Changing a nanobody against an NTF2 family protein, one mutant at a time

The target is a nuclear transport factor 2 (NTF2) family protein from Prevotellaceae, and the binder is a nanobody. The nanobody covers a surface made of three parts: a helix rich in positive charge, a pair of greasy strands beside it, and the loops around them, including the end of the chain. The structures are model-generated and the binding effects are predictions scored from them; nothing here is measured.

Target sequence: MELSKEDTAQMLKLCDTAMEQLKAKDYNHVLASLYEYTDSTQEIKPLSEKTRKRYLNKFKTFPVLEYTRIYYSFQLEGCNDVKYAVTFATAEQAGTPEPAKTSYMFNPVKVDGTWKLCVKTPADQIDMTLR

Starting nanobody sequence: QVQLQESGGGLVQPGGSLRLSCAASGTNIRYKLMGWYRQAPGKERELVASIFNPRFIDYAESVEGRFTISRDNVKNTLYLQMNSLKPEDTAMYYCRDENTDSWGQGTQVTVSS

Folding the sequences together gives this model.
Amino acid sequence: MELSKEDTAQMLKLCDTAMEQLKAKDYNHVLASLYEYTDSTQEIKPLSEKTRKRYLNKFKTFPVLEYTRIYYSFQLEGCNDVKYAVTFATAEQAGTPEPAKTSYMFNPVKVDGTWKLCVKTPADQIDMTLR
Amino acid sequence: QVQLQESGGGLVQPGGSLRLSCAASGTNIRYKLMGWYRQAPGKERELVASIFNPRFIDYAESVEGRFTISRDNVKNTLYLQMNSLKPEDTAMYYCRDENTDSWGQGTQVTVSS
Repeated sequence: MELSKEDTAQMLKLCDTAMEQLKAKDYNHVLASLYEYTDSTQEIKPLSEKTRKRYLNKFKTFPVLEYTRIYYSFQLEGCNDVKYAVTFATAEQAGTPEPAKTSYMFNPVKVDGTWKLCVKTPADQIDMTLR
Repeated sequence: QVQLQESGGGLVQPGGSLRLSCAASGTNIRYKLMGWYRQAPGKERELVASIFNPRFIDYAESVEGRFTISRDNVKNTLYLQMNSLKPEDTAMYYCRDENTDSWGQGTQVTVSS
């Protein structure tokens, strides 16, 4: 299935909305809207309580002070990546010459005809662990 | 070029302790978000702990209170002190530079009686 310009716009809007919500510290809203892939069932489902708790802690520990989209790659309904650089502490707060940064990555995926965001971390990428 | 080398794994009885080390070269860990991950056979690799500095430390719920992440900026080495070890802590443990997505080769921890 070929992705349309409308599909691309919808995926980018979902990702940017999630990042703005994280910047606003609206964590419950973001977490309620996120999905995860479960290897054992091979299903895409809303975040489990365990995963939600894990990501809430991540978002609180590394808050989004500022963000910049590094890249996106939209290919098929399940082959989509969006990556953001996240500043989580100013240089003063971090005690470093430069602001402290990490990255957040999302995978837009189509679930029941609508675009949703899956969370993606190295822990969610099984084949990348031993390259 | 970033290189990360883990050490300190081994076989230990339940309730025992181990201290893992990750010697880094080609990067200055003082300015990096660093992490320890673990992977048991047949399971996903999971975050154990991460540290930027003492004000920015994250622990997995399953290890909080038992494990302590730390670093020595002079030795450019990341540590994981593992206390009160349980059989479910058995895994390959990996050091990671979160900023560059660089991984070490891993060190095996086996907790069994």

Numbering runs sequentially along each chain. On the target, the helix presents Lys50, Lys53, Arg54, Asn57, Lys58 and Thr61, with Phe62 just after it. The strands offer Phe88, Ala89, Ala100, Lys101 and Thr102, and the loops add Thr96 and the stretch from Asp124 to Arg131. In the starting model, the nanobody's Phe52 and Phe56 cover Phe88 and its alanine neighbors, Leu33 rests against Phe62 and Thr102, and Asp58 faces the helix. Asn99, in CDR3, hydrogen-bonds to the backbone of Lys101. This design is the first reference.

The first mutant is F52I/D101F, which changes one residue in CDR2 and one in CDR3. It is predicted to bind far worse, so the reference stands. In the reference, the binder's Phe52 touches the target's Phe88, Ala94, Thr96 and Ala100, while Asp101 has no steady contact. In the mutant, neither new side chain can be placed with confidence, so the model does not show what went wrong. Nor can the loss be assigned to one mutation, since the two came together.

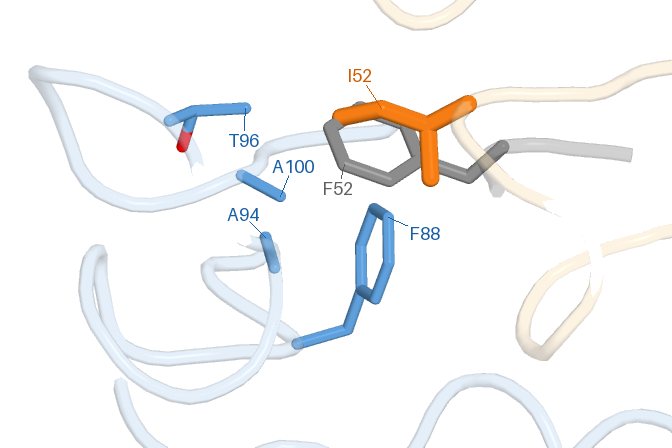
Close-up of F52I, with the old side chain in gray, the new one in orange and the target's Phe88, Ala94, Thr96 and Ala100 in blue. The close-ups each come from a single predicted structure, whose polar contacts are dashed; some don't hold up in repeat predictions, and the text doesn't count them.

D58F replaces a charged CDR2 residue with an aromatic one, opposite the target's helix. This mutant is predicted to bind better, and it becomes the reference. Asp58 had made a salt bridge with the target's Arg54, a hydrogen bond to Asn57 and contact with Phe62. Phe58 gives up the first two and lies against Asn57, Lys58 and Phe62. The likely gain is a large nonpolar ring next to Phe62, although the whole pose also shifts, which blurs the comparison.

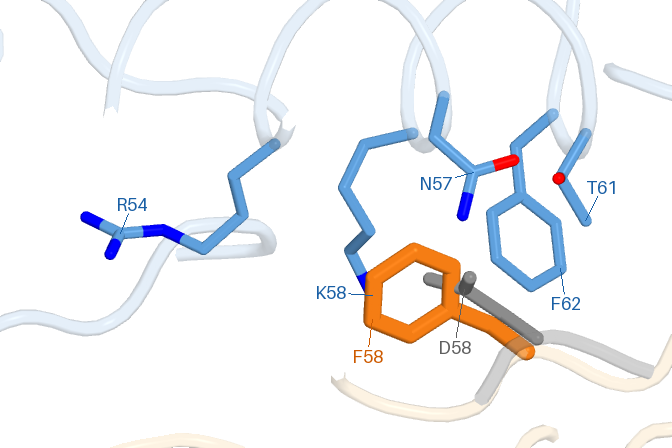
Close-up of D58F with the target's Arg54, Asn57, Lys58, Thr61 and Phe62.

F52I now appears by itself, on the new reference. The mutant is predicted to bind worse and is set aside. Phe52 reaches four target residues, Phe88, Ala94, Thr96 and Ala100; Ile52 keeps only Phe88 and Thr96. Asn99 of the binder also loses its hydrogen bond to the backbone of Lys101. A smaller side chain that covers less of this greasy patch is a reasonable explanation.

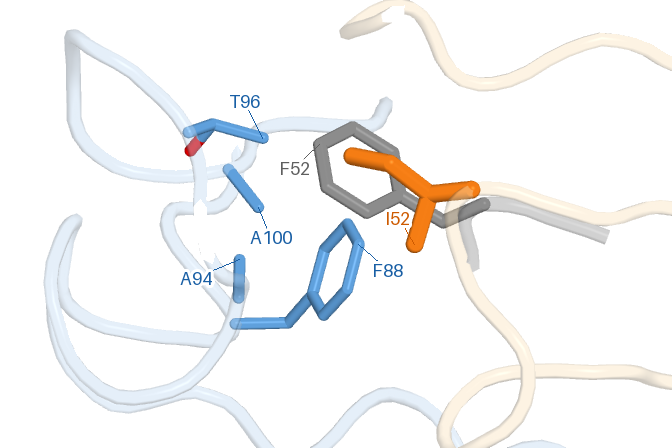
Close-up of F52I on the newer reference, with the target's Phe88, Ala94, Thr96 and Ala100.

In F58H, the new aromatic residue in CDR2 is exchanged for a smaller, more polar ring. Binding is predicted to be worse, so Phe58 stays. His58 still contacts the target's Asn57, Lys58 and Phe62, and even adds a hydrogen bond to Asn57. Since no contact is lost, the penalty probably reflects the polarity of histidine beside Phe62.

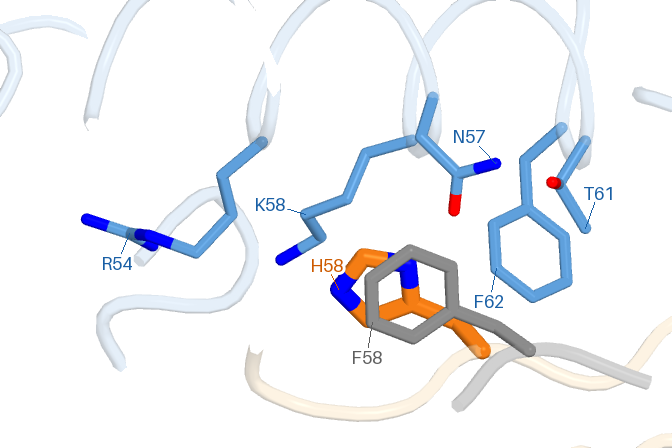
Close-up of F58H with the target's Arg54, Asn57, Lys58, Thr61 and Phe62.

L33F enlarges a CDR1 side chain that sits against the target's Phe62. The mutant is predicted to bind far worse, and the reference keeps Leu33. The model cannot place Phe33 reliably, so there are no new contacts to interpret. One plausible reading is that the space suits leucine better than a bulkier ring.

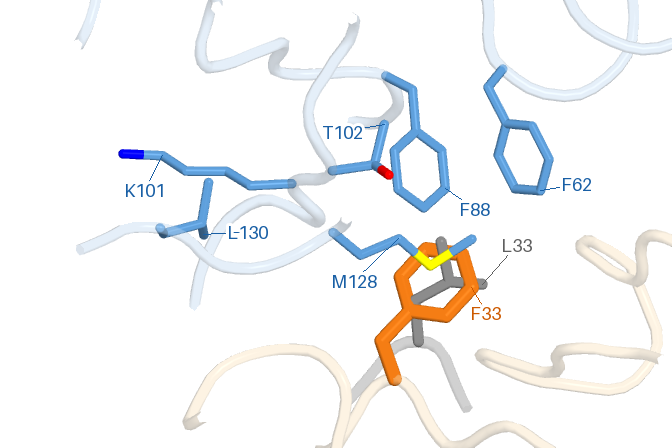
Close-up of L33F with the target's Phe62, Phe88, Lys101, Thr102, Met128 and Leu130.

Y59N trades an aromatic residue at the edge of CDR2 for a small polar one. It is predicted to bind about as well as the reference, which is left unchanged. Both Tyr59 and Asn59 only graze the target's Asn57. With so little contact before or after, a neutral result is what one would expect.

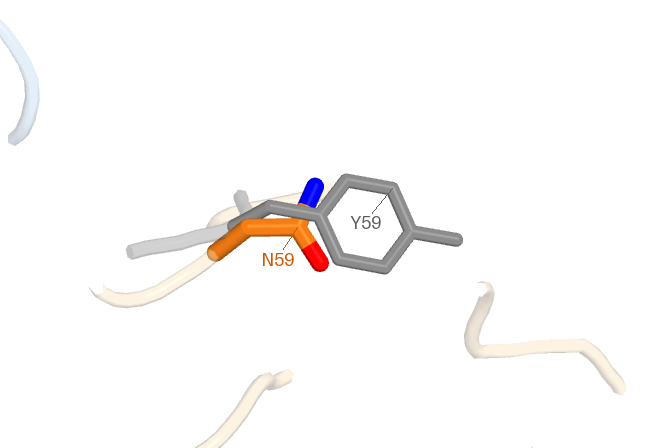
Close-up of Y59N, where no target residue is close enough to be drawn.

L33Y returns to the CDR1 position facing Phe62, this time with a ring that carries a hydroxyl. This mutant is predicted to bind far worse, and Leu33 remains. As with phenylalanine, the new side chain has no dependable placement. The result again fits a site that has little tolerance for a large aromatic residue.

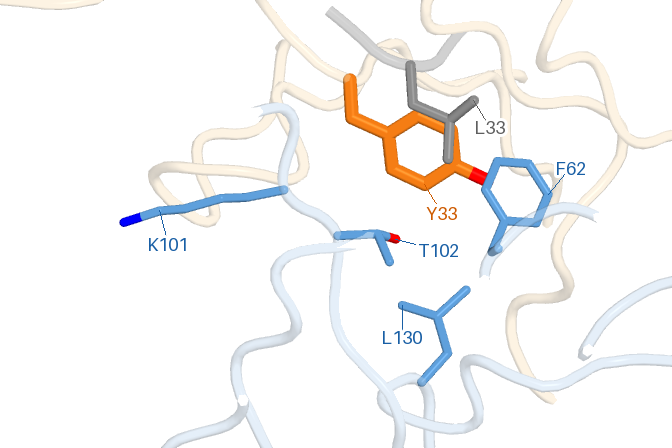
Close-up of L33Y with the target's Phe62, Lys101, Thr102 and Leu130.

D101R reverses the charge of a CDR3 residue that makes no steady contact with the target. It is predicted to bind worse and is not kept. Arg101 does find partners: it hydrogen-bonds to the backbone of the target's Arg131 and lies against that residue. But it also brings a positive charge close to the target's Lys83, and repulsion there may outweigh the new contacts.

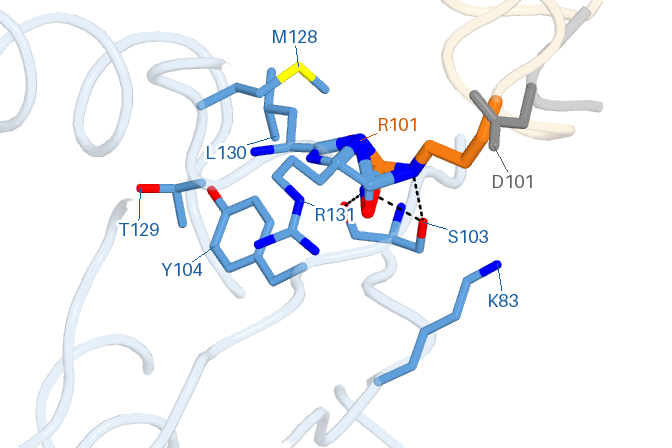
Close-up of D101R with the target's Lys83, Ser103, Tyr104, Met128, Thr129, Leu130 and Arg131.

N99D makes a small change in shape but a large one in charge, in the middle of CDR3. The mutant is predicted to bind worse, and Asn99 is retained. The asparagine side chain hydrogen-bonds to the backbone of the target's Lys101, whereas Asp99 has no steady contact at all. Loss of that bond is the likely cost, though the pose shifts as well.

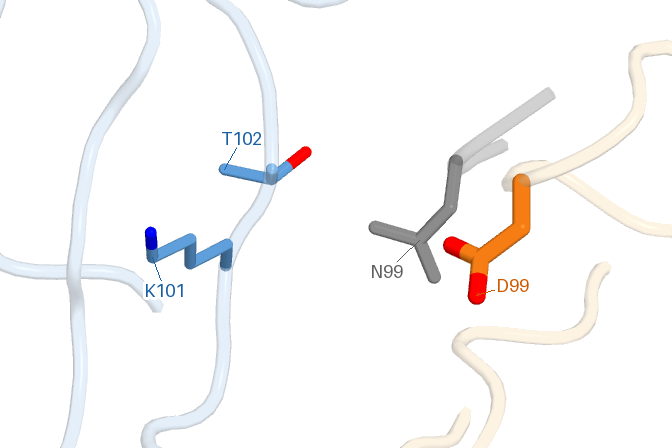
Close-up of N99D with the target's Lys101 and Thr102.

I57R/Y59H alters two CDR2 residues at the margin of the interface. The pair is predicted to bind worse, so neither is carried forward. Residue 57 brushes the target's Thr61 and residue 59 brushes Asn57, both before and after the change. The contacts therefore do not explain the result. An extra positive charge near a helix full of lysines could contribute, but the two mutations cannot be separated.

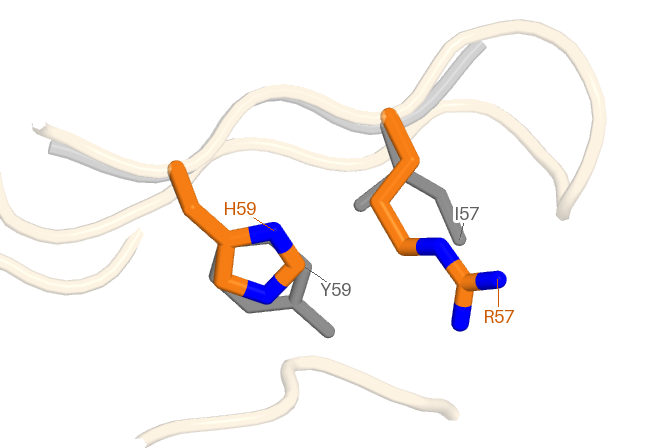
Close-up of I57R and Y59H, where no target residue is close enough to be drawn.

Y59P/D101G combines a proline in CDR2 with a glycine in CDR3. This mutant is predicted to bind better, and both mutations enter the reference. The backbone of Pro59 now hydrogen-bonds to the target's Arg54, and Gly101 comes lightly against Thr129. Elsewhere, Phe58 extends its contact to Arg54, and the backbone of Thr100 bonds to Arg131, while the Asn53 side chain loses its bond to the backbone of Ala94. The new contacts outnumber the lost one, which agrees with the outcome, but nothing shows which mutation matters more.

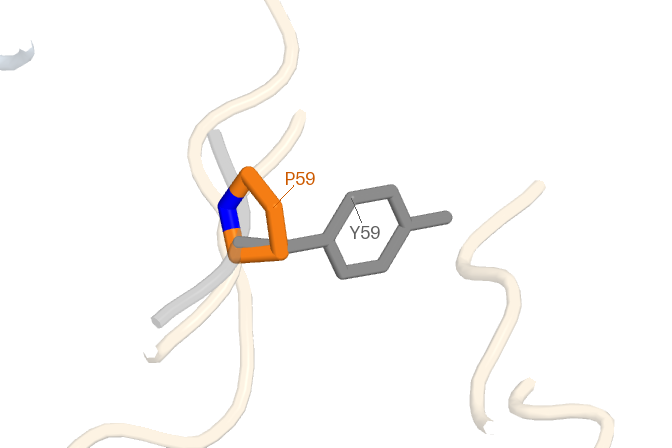
Close-up of Y59P, where no target residue is close enough to be drawn.

F56I/N99L puts aliphatic residues at one CDR2 and one CDR3 position. It is predicted to bind far worse, and the reference does not change. Phe56 had covered the target's Phe88 and Ala89; Ile56 has no steady contact. Asn99 had bonded through its side chain to the backbone of Lys101 and through its own backbone to that of Leu130, and Leu99 replaces all this with contact to Thr102. Contacts made by the binder's Glu98 and Thr100 disappear too. Both positions lose something, so the blame cannot be divided between them.

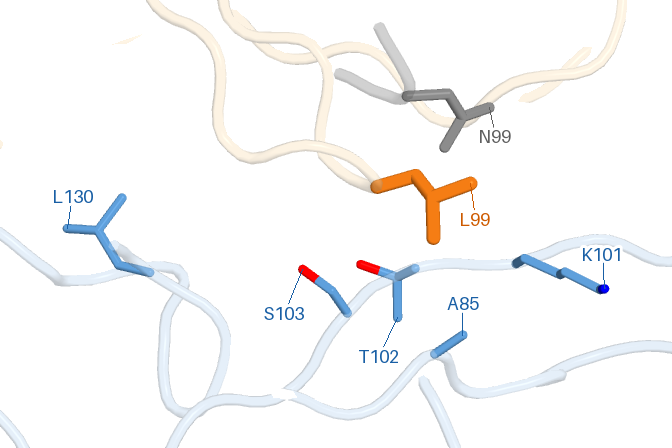
Close-up of N99L with the target's Ala85, Lys101, Thr102, Ser103 and Leu130.

F58I keeps the CDR2 side chain nonpolar but removes its ring. The mutant is predicted to bind far worse, and Phe58 stays. Ile58 holds on to the target's Lys58 and Phe62 and gains Thr61, but it loses Arg54 and Asn57. The backbone hydrogen bonds from Pro59 to Arg54 and from Thr100 to Arg131 also vanish, while Arg45 gains one to Gln125. It seems that being nonpolar is not enough here, and that the size and aromatic character of phenylalanine matter.

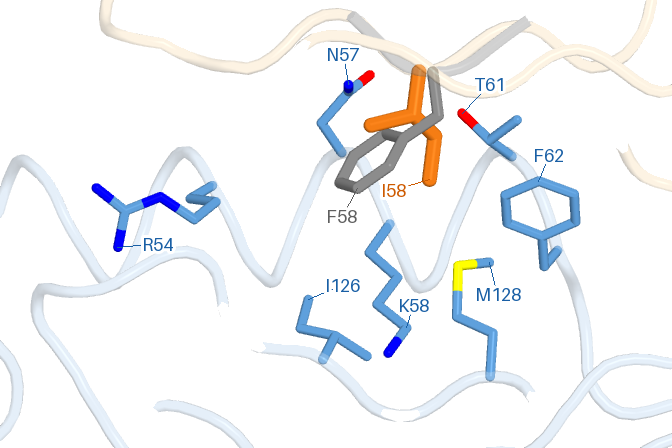
Close-up of F58I with the target's Arg54, Asn57, Lys58, Thr61, Phe62, Ile126 and Met128.

L33F/T100A tests the larger CDR1 ring again, together with a trimmed CDR3 residue. The pair is predicted to bind far worse and is dropped. Here Phe33 is placed clearly, and it touches more of the target than Leu33 does: Phe88 and Thr102 in addition to Phe62 and Met128. Asn53 also regains its bond to the backbone of Ala94. Against this, the backbone bond from residue 100 to Arg131 is lost. The contacts alone do not account for so large a drop, although L33F was also strongly unfavorable by itself on the earlier reference.

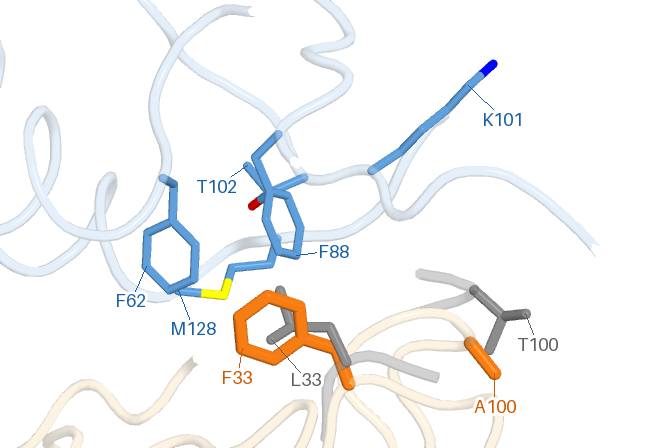
Close-up of L33F with the target's Phe62, Phe88, Lys101, Thr102 and Met128.

F58D puts the original aspartate back into CDR2, now beside Pro59. This mutant is predicted to bind far worse, so phenylalanine is kept. Asp58 regains its salt bridge with the target's Arg54 and touches Thr61 and Phe62, and Asn53 again bonds to the backbone of Ala94. Contact with Asn57 and Lys58 is lost, as is the backbone bond from Pro59 to Arg54. A salt bridge apparently does not make up for losing the large nonpolar ring.

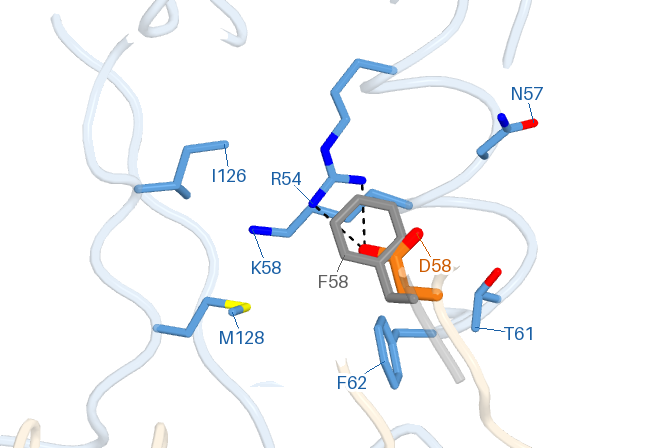
Close-up of F58D with the target's Arg54, Asn57, Lys58, Thr61, Phe62, Ile126 and Met128.

F56A cuts a CDR2 aromatic residue down to a methyl group. It is predicted to bind far worse, and Phe56 remains. In the reference, this ring lies over the target's Phe88 and Ala89. The position of Ala56 is uncertain in the model, but so small a side chain can bury little of that greasy surface, which probably explains the loss.

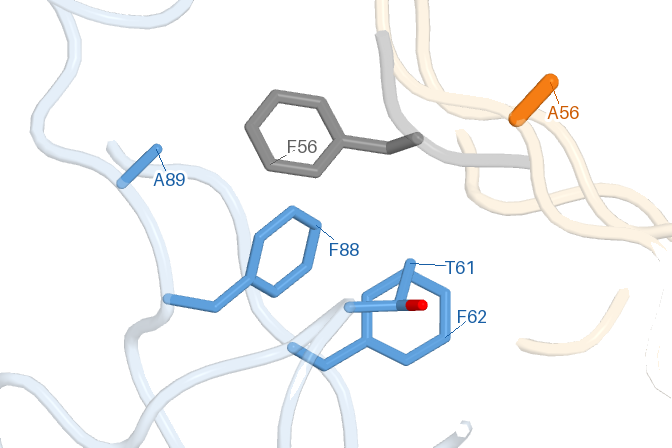
Close-up of F56A with the target's Thr61, Phe62, Phe88 and Ala89.

Y31S replaces a CDR1 tyrosine with a much smaller polar residue, near the target's Thr96 loop. The mutant is predicted to bind better, and it becomes the reference. Tyr31 touches Thr96 and Pro97, while Ser31 touches only Thr96. Less contact but a better prediction is not something the contacts explain; perhaps a small polar residue simply suits this loop.

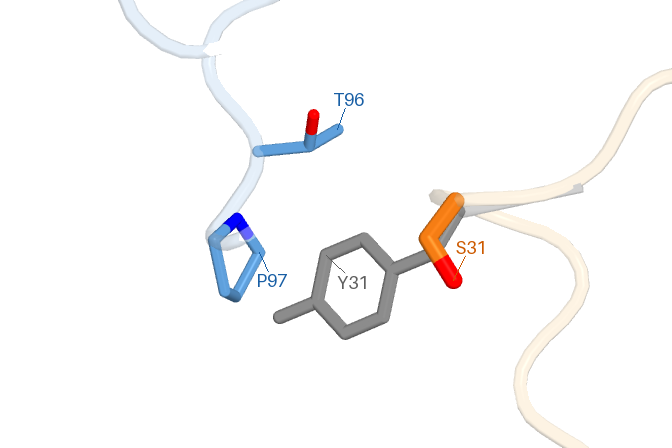
Close-up of Y31S with the target's Thr96 and Pro97.

That mutant is the best design of the run. It carries Y31S, D58F, Y59P and D101G, and it is predicted to bind far better than the starting nanobody, through an interface the model places with confidence.

Final nanobody sequence: QVQLQESGGGLVQPGGSLRLSCAASGTNIRSKLMGWYRQAPGKERELVASIFNPRFIFPAESVEGRFTISRDNVKNTLYLQMNSLKPEDTAMYYCRDENTGSWGQGTQVTVSS

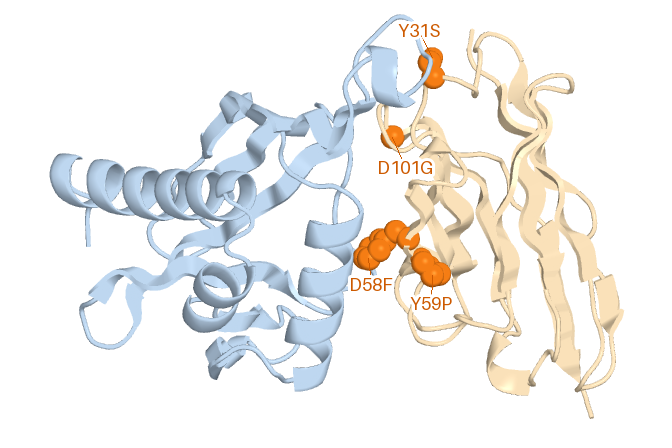
The whole final complex, with the target in pale blue, the binder in pale orange and the side chains that differ from the start as orange spheres.

Taken together, the predictions favor a binder that meets this target with large nonpolar side chains in CDR2. Position 58, over Arg54, Asn57, Lys58 and Phe62, calls for phenylalanine: histidine, isoleucine and aspartate all fare worse, so neither a hydrogen bond to Asn57 nor a salt bridge with Arg54 is a good substitute. Positions 52 and 56, which cover Phe88 and the alanines around it, also favor phenylalanine. Isoleucine at 52 is worse by itself, and alanine at 56 is far worse; isoleucine at 56 was seen only alongside N99L, so its own effect is unknown.

In CDR1, position 33 favors leucine against Phe62, Thr102 and Met128, and the larger aromatics are best avoided. Position 31 favors a small serine over tyrosine near Thr96, for reasons the model leaves open.

In CDR3, position 99 favors asparagine, whose side chain bonds to the backbone of Lys101. Aspartate loses that bond and is predicted to be worse, while leucine was tried only in a pair. At position 101, arginine is unfavorable, perhaps because Lys83 is near. Glycine there and proline at 59 improved the prediction together, so they are best treated as a pair until each is tested alone. More broadly, adding positive charge looks unpromising on a surface already rich in lysine and arginine, though only D101R shows this without a second mutation.